# Nanobody variants against a bacterial reactive intermediate/imine deaminase

Target sequence: MKKLIHTDHAPKALGPYSQAVLDGDTLFLSGQIGIEAETGKFVEGGVEAQTHRVLKNIAAVLEAAAMGMENIVKTTIYLASMEDFQKVNEIYSRYFVKNPPARATVEVARLPLGALVEIEAIARK

Starting nanobody, numbered sequentially rather than by an antibody scheme: EVQLVESGGGLVQPGGSLRLSCAASGFTIFNTGSIGWVRRAPGKGEELVARIYVVIDFTSYADSVKGRFTISADISKNTAYLQMNSLRVEDTAVYYCAKVFFLAGSDTYRADYWGQGTLVTVSS

Computed backbone of the complex, before any changes:
Amino acid sequence: MKKLIHTDHAPKALGPYSQAVLDGDTLFLSGQIGIEAETGKFVEGGVEAQTHRVLKNIAAVLEAAAMGMENIVKTTIYLASMEDFQKVNEIYSRYFVKNPPARATVEVARLPLGALVEIEAIARK
Amino acid sequence: EVQLVESGGGLVQPGGSLRLSCAASGFTIFNTGSIGWVRRAPGKGEELVARIYVVIDFTSYADSVKGRFTISADISKNTAYLQMNSLRVEDTAVYYCAKVFFLAGSDTYRADYWGQGTLVTVSS
């Protein structure tokens, strides 16, 4: 049965999507960009700060589904520039110390609102 | 495997202070959900007095303790703390550290692992 997941600790869904959808034991998280939930504005500090914010937003959505970062089985990283890969990877590694998820990383033409990084995830109990 | 060990309880006069510690093992407190302090007193139900979710820099408090209690964490020691100031007789309880989750924008929580508790007695 499909369950919509919502938390005030991640940016609100301001369109025709949910922050995440839980279907059985599998959580499908919408992509996150480096926006603070309280202000609705990008964090300052470029791609490094945005990557931290993205991962914190993902962690907040996971908690609302009674999951943690260890439940993530797949991530996809979307970069505005592949030249940022090492910076993003270094920060990302801090959140996935043990048993990291499967991952894809791609460069895209543009991200929403001029974001430098977006990450989407799939998690499972 | 998963353990939470509380310490720091004791007898204290009204207006006094105590600092409780919750040492975690078998998981990291950084990003594996929230750590909460739950208290139980005779004739009263359980009350979640404070919660911290370290990775998102989030804390919350029960109205009964706001402004008096502060929850914090030291990631390097994998330990959460509850600083209790301006203690009152009604704060007398056994305080438990627990790994907690909050469901979908609710006041409802689930606690998966509990410590054995530490007694705090506030009396003259």

Every structure and effect on binding described here comes from computation, not from experiment.

## Variant 1: F30L

Problem: Should F30L, in the binder's CDR1, be expected to gain binding?

Solution: No, it is predicted to lose binding. F30 rests against target Y95, and with leucine the binder cannot be placed reliably. The aromatic ring probably covers that tyrosine better. The starting design remains the parent, the best design so far.

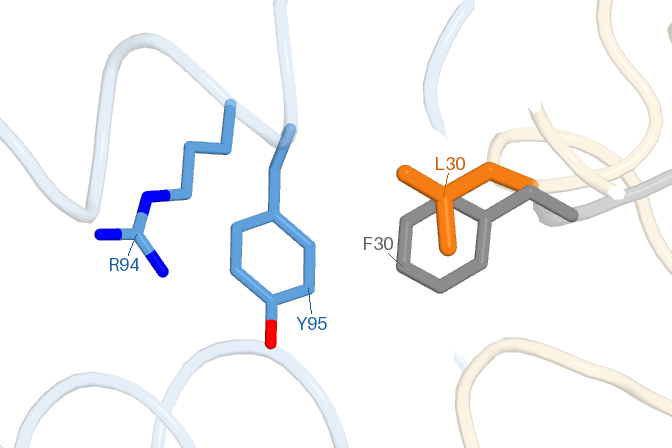
F30L near target R94 and Y95, with the old side chain gray, the new one orange and target residues blue. Throughout, dashed lines are the polar contacts of just the one model drawn; the discussion ignores those that don't recur across predictions.

## Variant 2: Y53F

Problem: Is predicted binding lower or higher after Y53F in CDR2?

Solution: Lower. Binder Y53 lies against target A59 and E63 and hydrogen-bonds to the A59 backbone. Phenylalanine lacks the hydroxyl for that bond, a likely cause of the loss, although its pose is uncertain. Y53 stays.

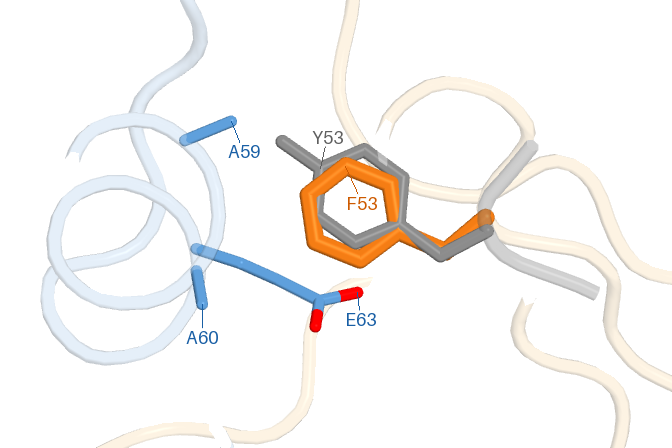
Y53F beside target A59, A60 and E63.

## Variant 3: R51P and F102M

Problem: Do R51P in CDR2 and F102M in CDR3 strengthen or weaken the modelled complex?

Solution: They weaken it, and neither is kept. Binder R51 forms a salt bridge with target E63, while F102 only grazes target E63 and A64. Proline removes the charge and may distort the backbone, but no dependable pose emerges, and the pair alone cannot apportion blame.

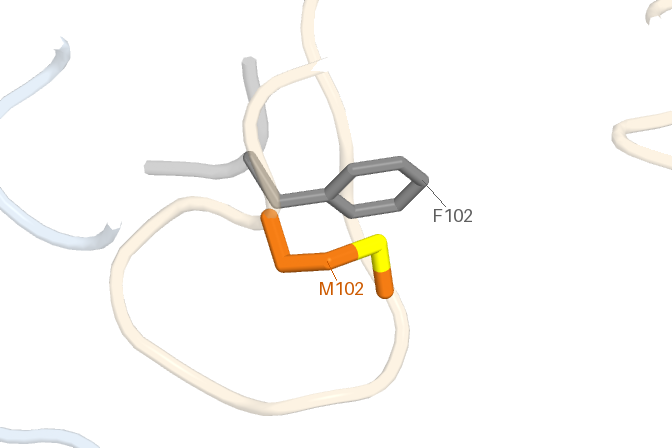
F102M, with no target residue near enough to be drawn.

## Variant 4: Y53F and F102M

Problem: If Y53F and F102M were the only differences from the parent, would binding remain the same?

Solution: No, it is predicted to decrease. The hydroxyl that reaches target A59 is missing again, and the binder's placement is again unclear. Methionine at 102 does not rescue Y53F, so the parent stands.

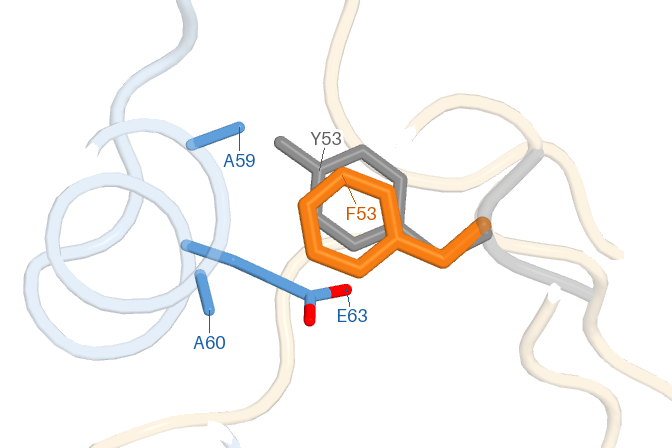
Y53F with target A59, A60 and E63.

## Variant 5: A104S

Problem: Should A104S, in CDR3, be considered a gain-of-binding mutation?

Solution: Yes, the predicted gain is large. Binder A104 makes a backbone-to-backbone hydrogen bond with target A64. Serine keeps it, packs against target I5 and adds a hydrogen bond to the backbone of target H6. A small hydroxyl group seems well suited to reaching that backbone. Nearby, binder L103 gains contact with target A66, while binder F101 loses target M67. This variant becomes the parent.

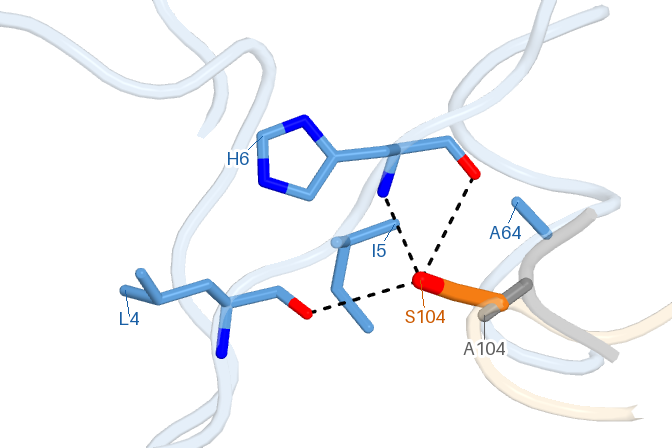
A104S among target L4, I5, H6 and A64.

## Variant 6: F101Y

Problem: Is binding lower or higher after F101Y in CDR3?

Solution: It is predicted to be lower, so F101 stays. Either ring sits against target A66, and the contacts do not explain the difference.

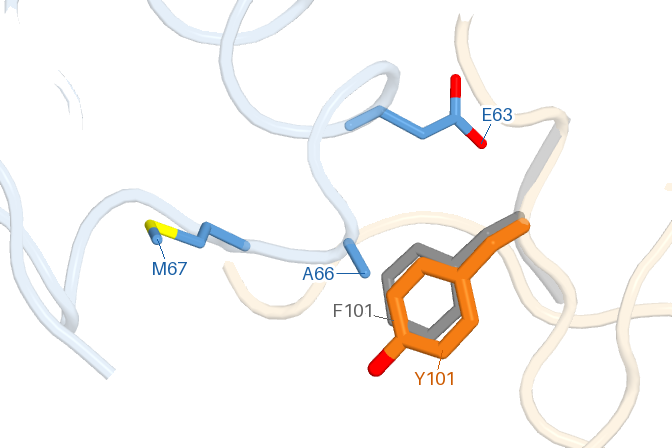
F101Y beside target E63, A66 and M67.

## Variant 7: V55E and S104I

Problem: Do V55E in CDR2 and S104I in CDR3 strengthen or weaken the complex?

Solution: They are predicted to weaken it greatly, and both are dropped. In the parent, V55 touches target Y95 and S104 bonds to the target backbone. The variant has no trustworthy pose. Glutamate may bring charge into a nonpolar contact, and isoleucine replaces a hydroxyl with bulk, so either or both could be responsible.

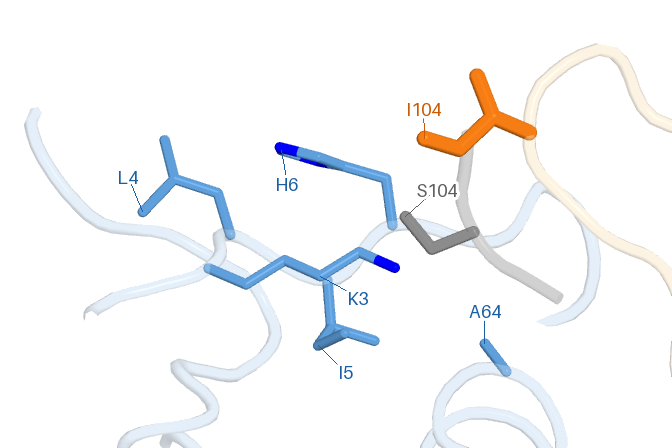
S104I, overlaid on the parent's pose, with target K3, L4, I5, H6 and A64.

## Variant 8: T32N and Y53M

Problem: With T32N in CDR1 and Y53M in CDR2 as the only changes, would binding remain the same?

Solution: No, it is expected to increase. Binder T32 simply packs against target E70. Asparagine contacts target G68 as well, and hydrogen-bonds to the E70 side chain and the backbones of M69 and E70.

Binder M53 still touches target E63 but gives up tyrosine's contacts with A59. Elsewhere, the salt bridge from binder D57 to target K56 disappears, while binder V55 and F101 pick up target A59 and M67, respectively. The new hydrogen bonds plausibly outweigh the losses, though this comparison cannot separate the mutations. Both pass into the new parent.

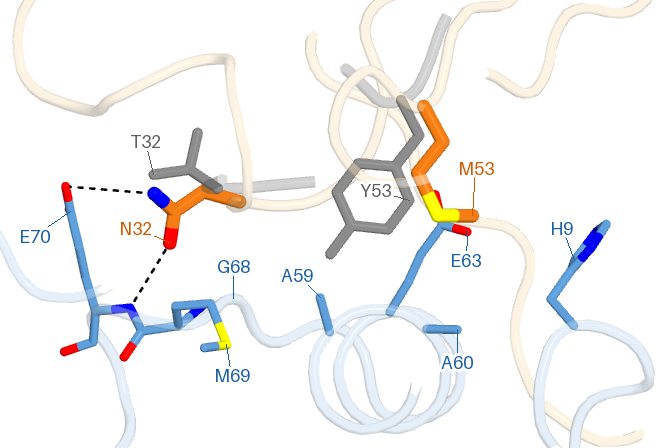
T32N and Y53M with target H9, A59, A60, E63, G68, M69 and E70.

## Variant 9: N32D and F101M

Problem: Should N32D with F101M be considered a gain-of-binding variant?

Solution: No, predicted binding falls sharply, and the parent stands. Aspartate cannot donate hydrogen bonds as the N32 amide does, and its charge may repel target E70. Methionine removes the ring that binder F101 lays across target E63, A66 and M67. With two mutations and an unresolved pose, both explanations are tentative.

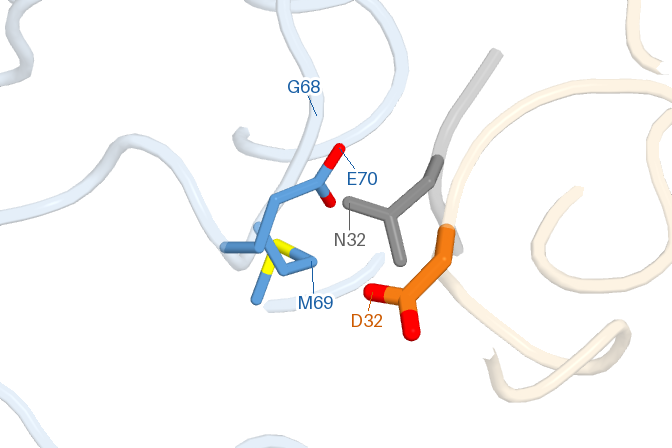
N32D beside target G68, M69 and E70.

## Variant 10: S104D

Problem: Is computed binding lower or higher after S104D?

Solution: Much lower. Aspartate preserves the hydrogen bonds to target H6 and A64 but loses the packing against I5. In CDR1, binder N32 also loses its contact with target G68 and its bond to the M69 backbone. A larger, charged group may fit poorly here and shift the binder. S104 stays.

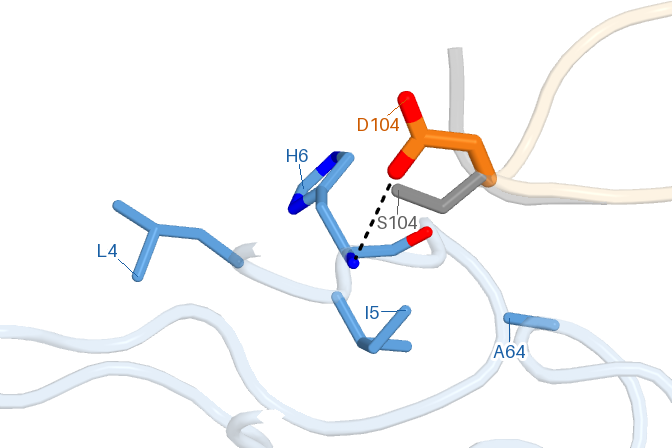
S104D among target L4, I5, H6 and A64.

## Variant 11: M53Y

Problem: Does M53Y strengthen or weaken the modelled complex?

Solution: It strengthens it. Where methionine touches only target E63, tyrosine also packs against A59 and bonds to its backbone. The salt bridge between binder D57 and target K56 returns, although binder V55 loses target A59.

This variant becomes the parent. It outranks variant 5 and differs from it only by T32N, which supports crediting asparagine for the gain in variant 8.

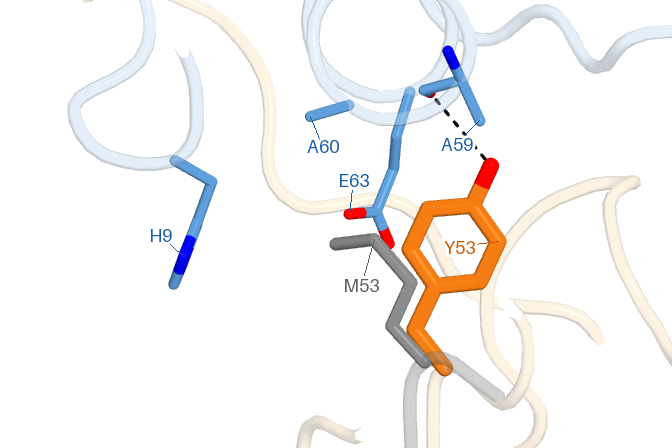
M53Y near target H9, A59, A60 and E63.

## Variant 12: I56V

Problem: If I56V in CDR2 were the only difference from the parent, would binding remain the same?

Solution: No, it is predicted to decrease. Binder I56 spans target H9 and K56, whereas valine reaches only K56. The extra carbon of isoleucine appears to bridge the two, and I56 is retained.

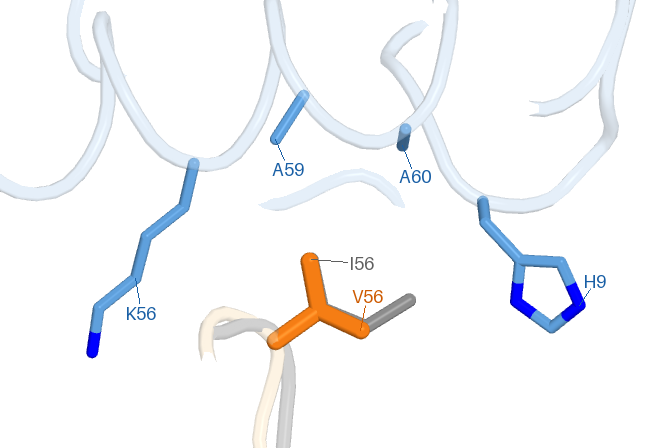
I56V with target H9, K56, A59 and A60.

## Variant 13: F102M

Problem: Should F102M on its own count as a gain-of-binding mutation?

Solution: No, it is predicted to lose binding. Both side chains merely brush target E63 and A64, and binder S104 even gains packing against A64, so the contacts offer no explanation. The ring might help shape CDR3. F102 stays.

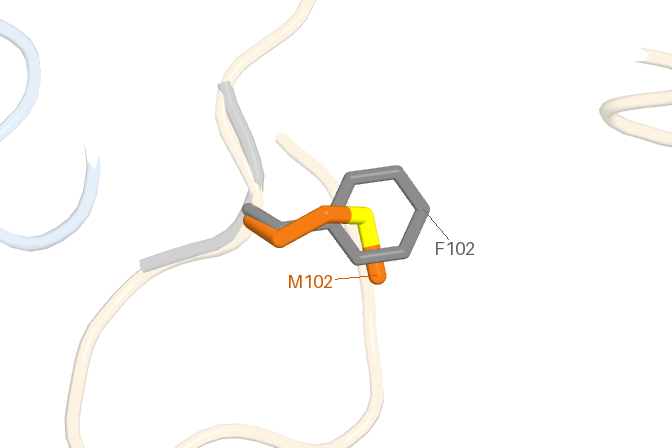
F102M, with no target residue close enough to show.

## Variant 14: Y53W

Problem: Is predicted binding lower or higher after Y53W?

Solution: Far lower. Tryptophan contacts target H9, A60 and E63 and hydrogen-bonds to E63, but gives up tyrosine's packing and backbone bond at A59. Binder V55 gains target A59, while binder N32 loses target G68 and its bonds to the M69 and E70 backbones. The bulkier ring may win local contacts at the cost of displacing CDR1. Y53 is kept.

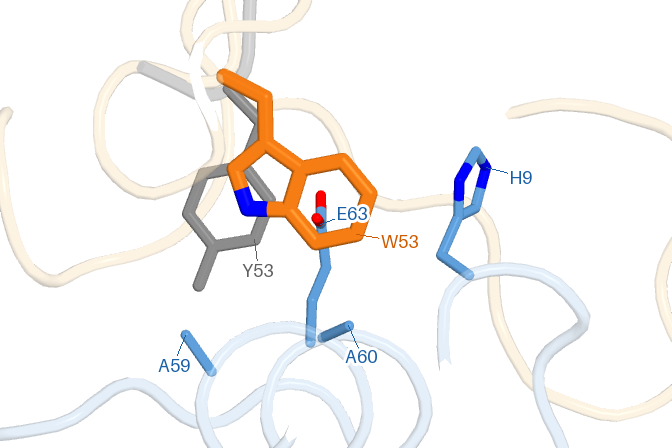
Y53W near target H9, A59, A60 and E63.

## Variant 15: L103A and S104A

Problem: Do L103A and S104A, both in CDR3, strengthen or weaken the complex?

Solution: They are predicted to weaken it severely, and neither is kept. In the parent, L103 leans on target A66, while S104 engages target I5, H6 and A64. The variant cannot be positioned with confidence. Variant 5 suggests that losing serine matters, but the share due to leucine is unknown.

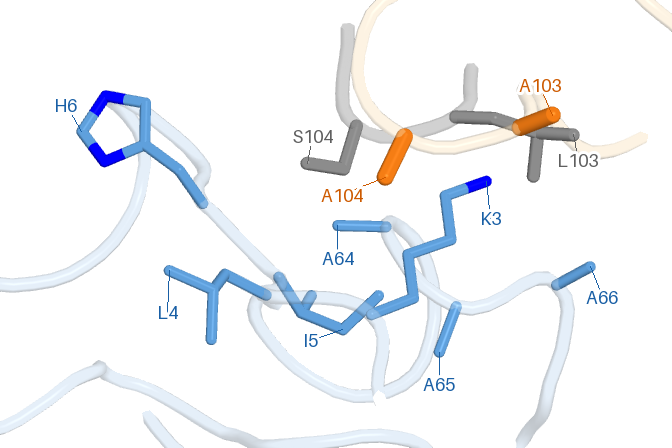
L103A and S104A with target K3, L4, I5, H6, A64, A65 and A66.

## What this target wants from a binder

The best design is variant 11, which carries T32N and A104S and is predicted to bind far better than the start, with a confidently modelled interface.

Its sequence: EVQLVESGGGLVQPGGSLRLSCAASGFTIFNNGSIGWVRRAPGKGEELVARIYVVIDFTSYADSVKGRFTISADISKNTAYLQMNSLRVEDTAVYYCAKVFFLSGSDTYRADYWGQGTLVTVSS

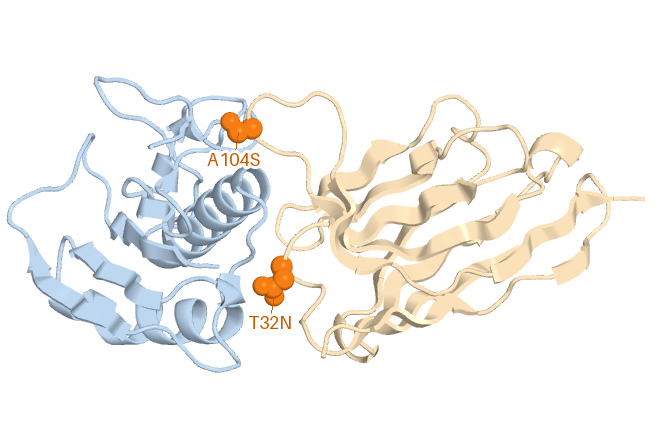
The whole complex, with the target pale blue, the binder pale orange and the side chains changed by T32N and A104S as orange spheres.

The predictions favor neutral polar side chains that reach the target's backbone. These are serine at binder position 104 for target H6, asparagine at 32 for target M69 and E70, and tyrosine at 53 for target A59.

Around them, the models prefer nonpolar packing: binder F30 on target Y95, I56 across target H9 and K56, and F101 over target A66 and M67. Binder F102 is preferred to methionine despite making little contact. The modelled interface also includes salt bridges from binder R51 and D57 to target E63 and K56, and packing from binder V55 and L103 onto target Y95 and A66, though no variant isolates these.

The predictions argue against aspartate or alanine at 104, against phenylalanine, methionine or tryptophan at 53, against tyrosine at 101 and against trimming positions 30 or 56. Negative charge at 32 or 55, proline at 51 and isoleucine at 104 also look unfavorable, but that evidence comes only from paired mutations.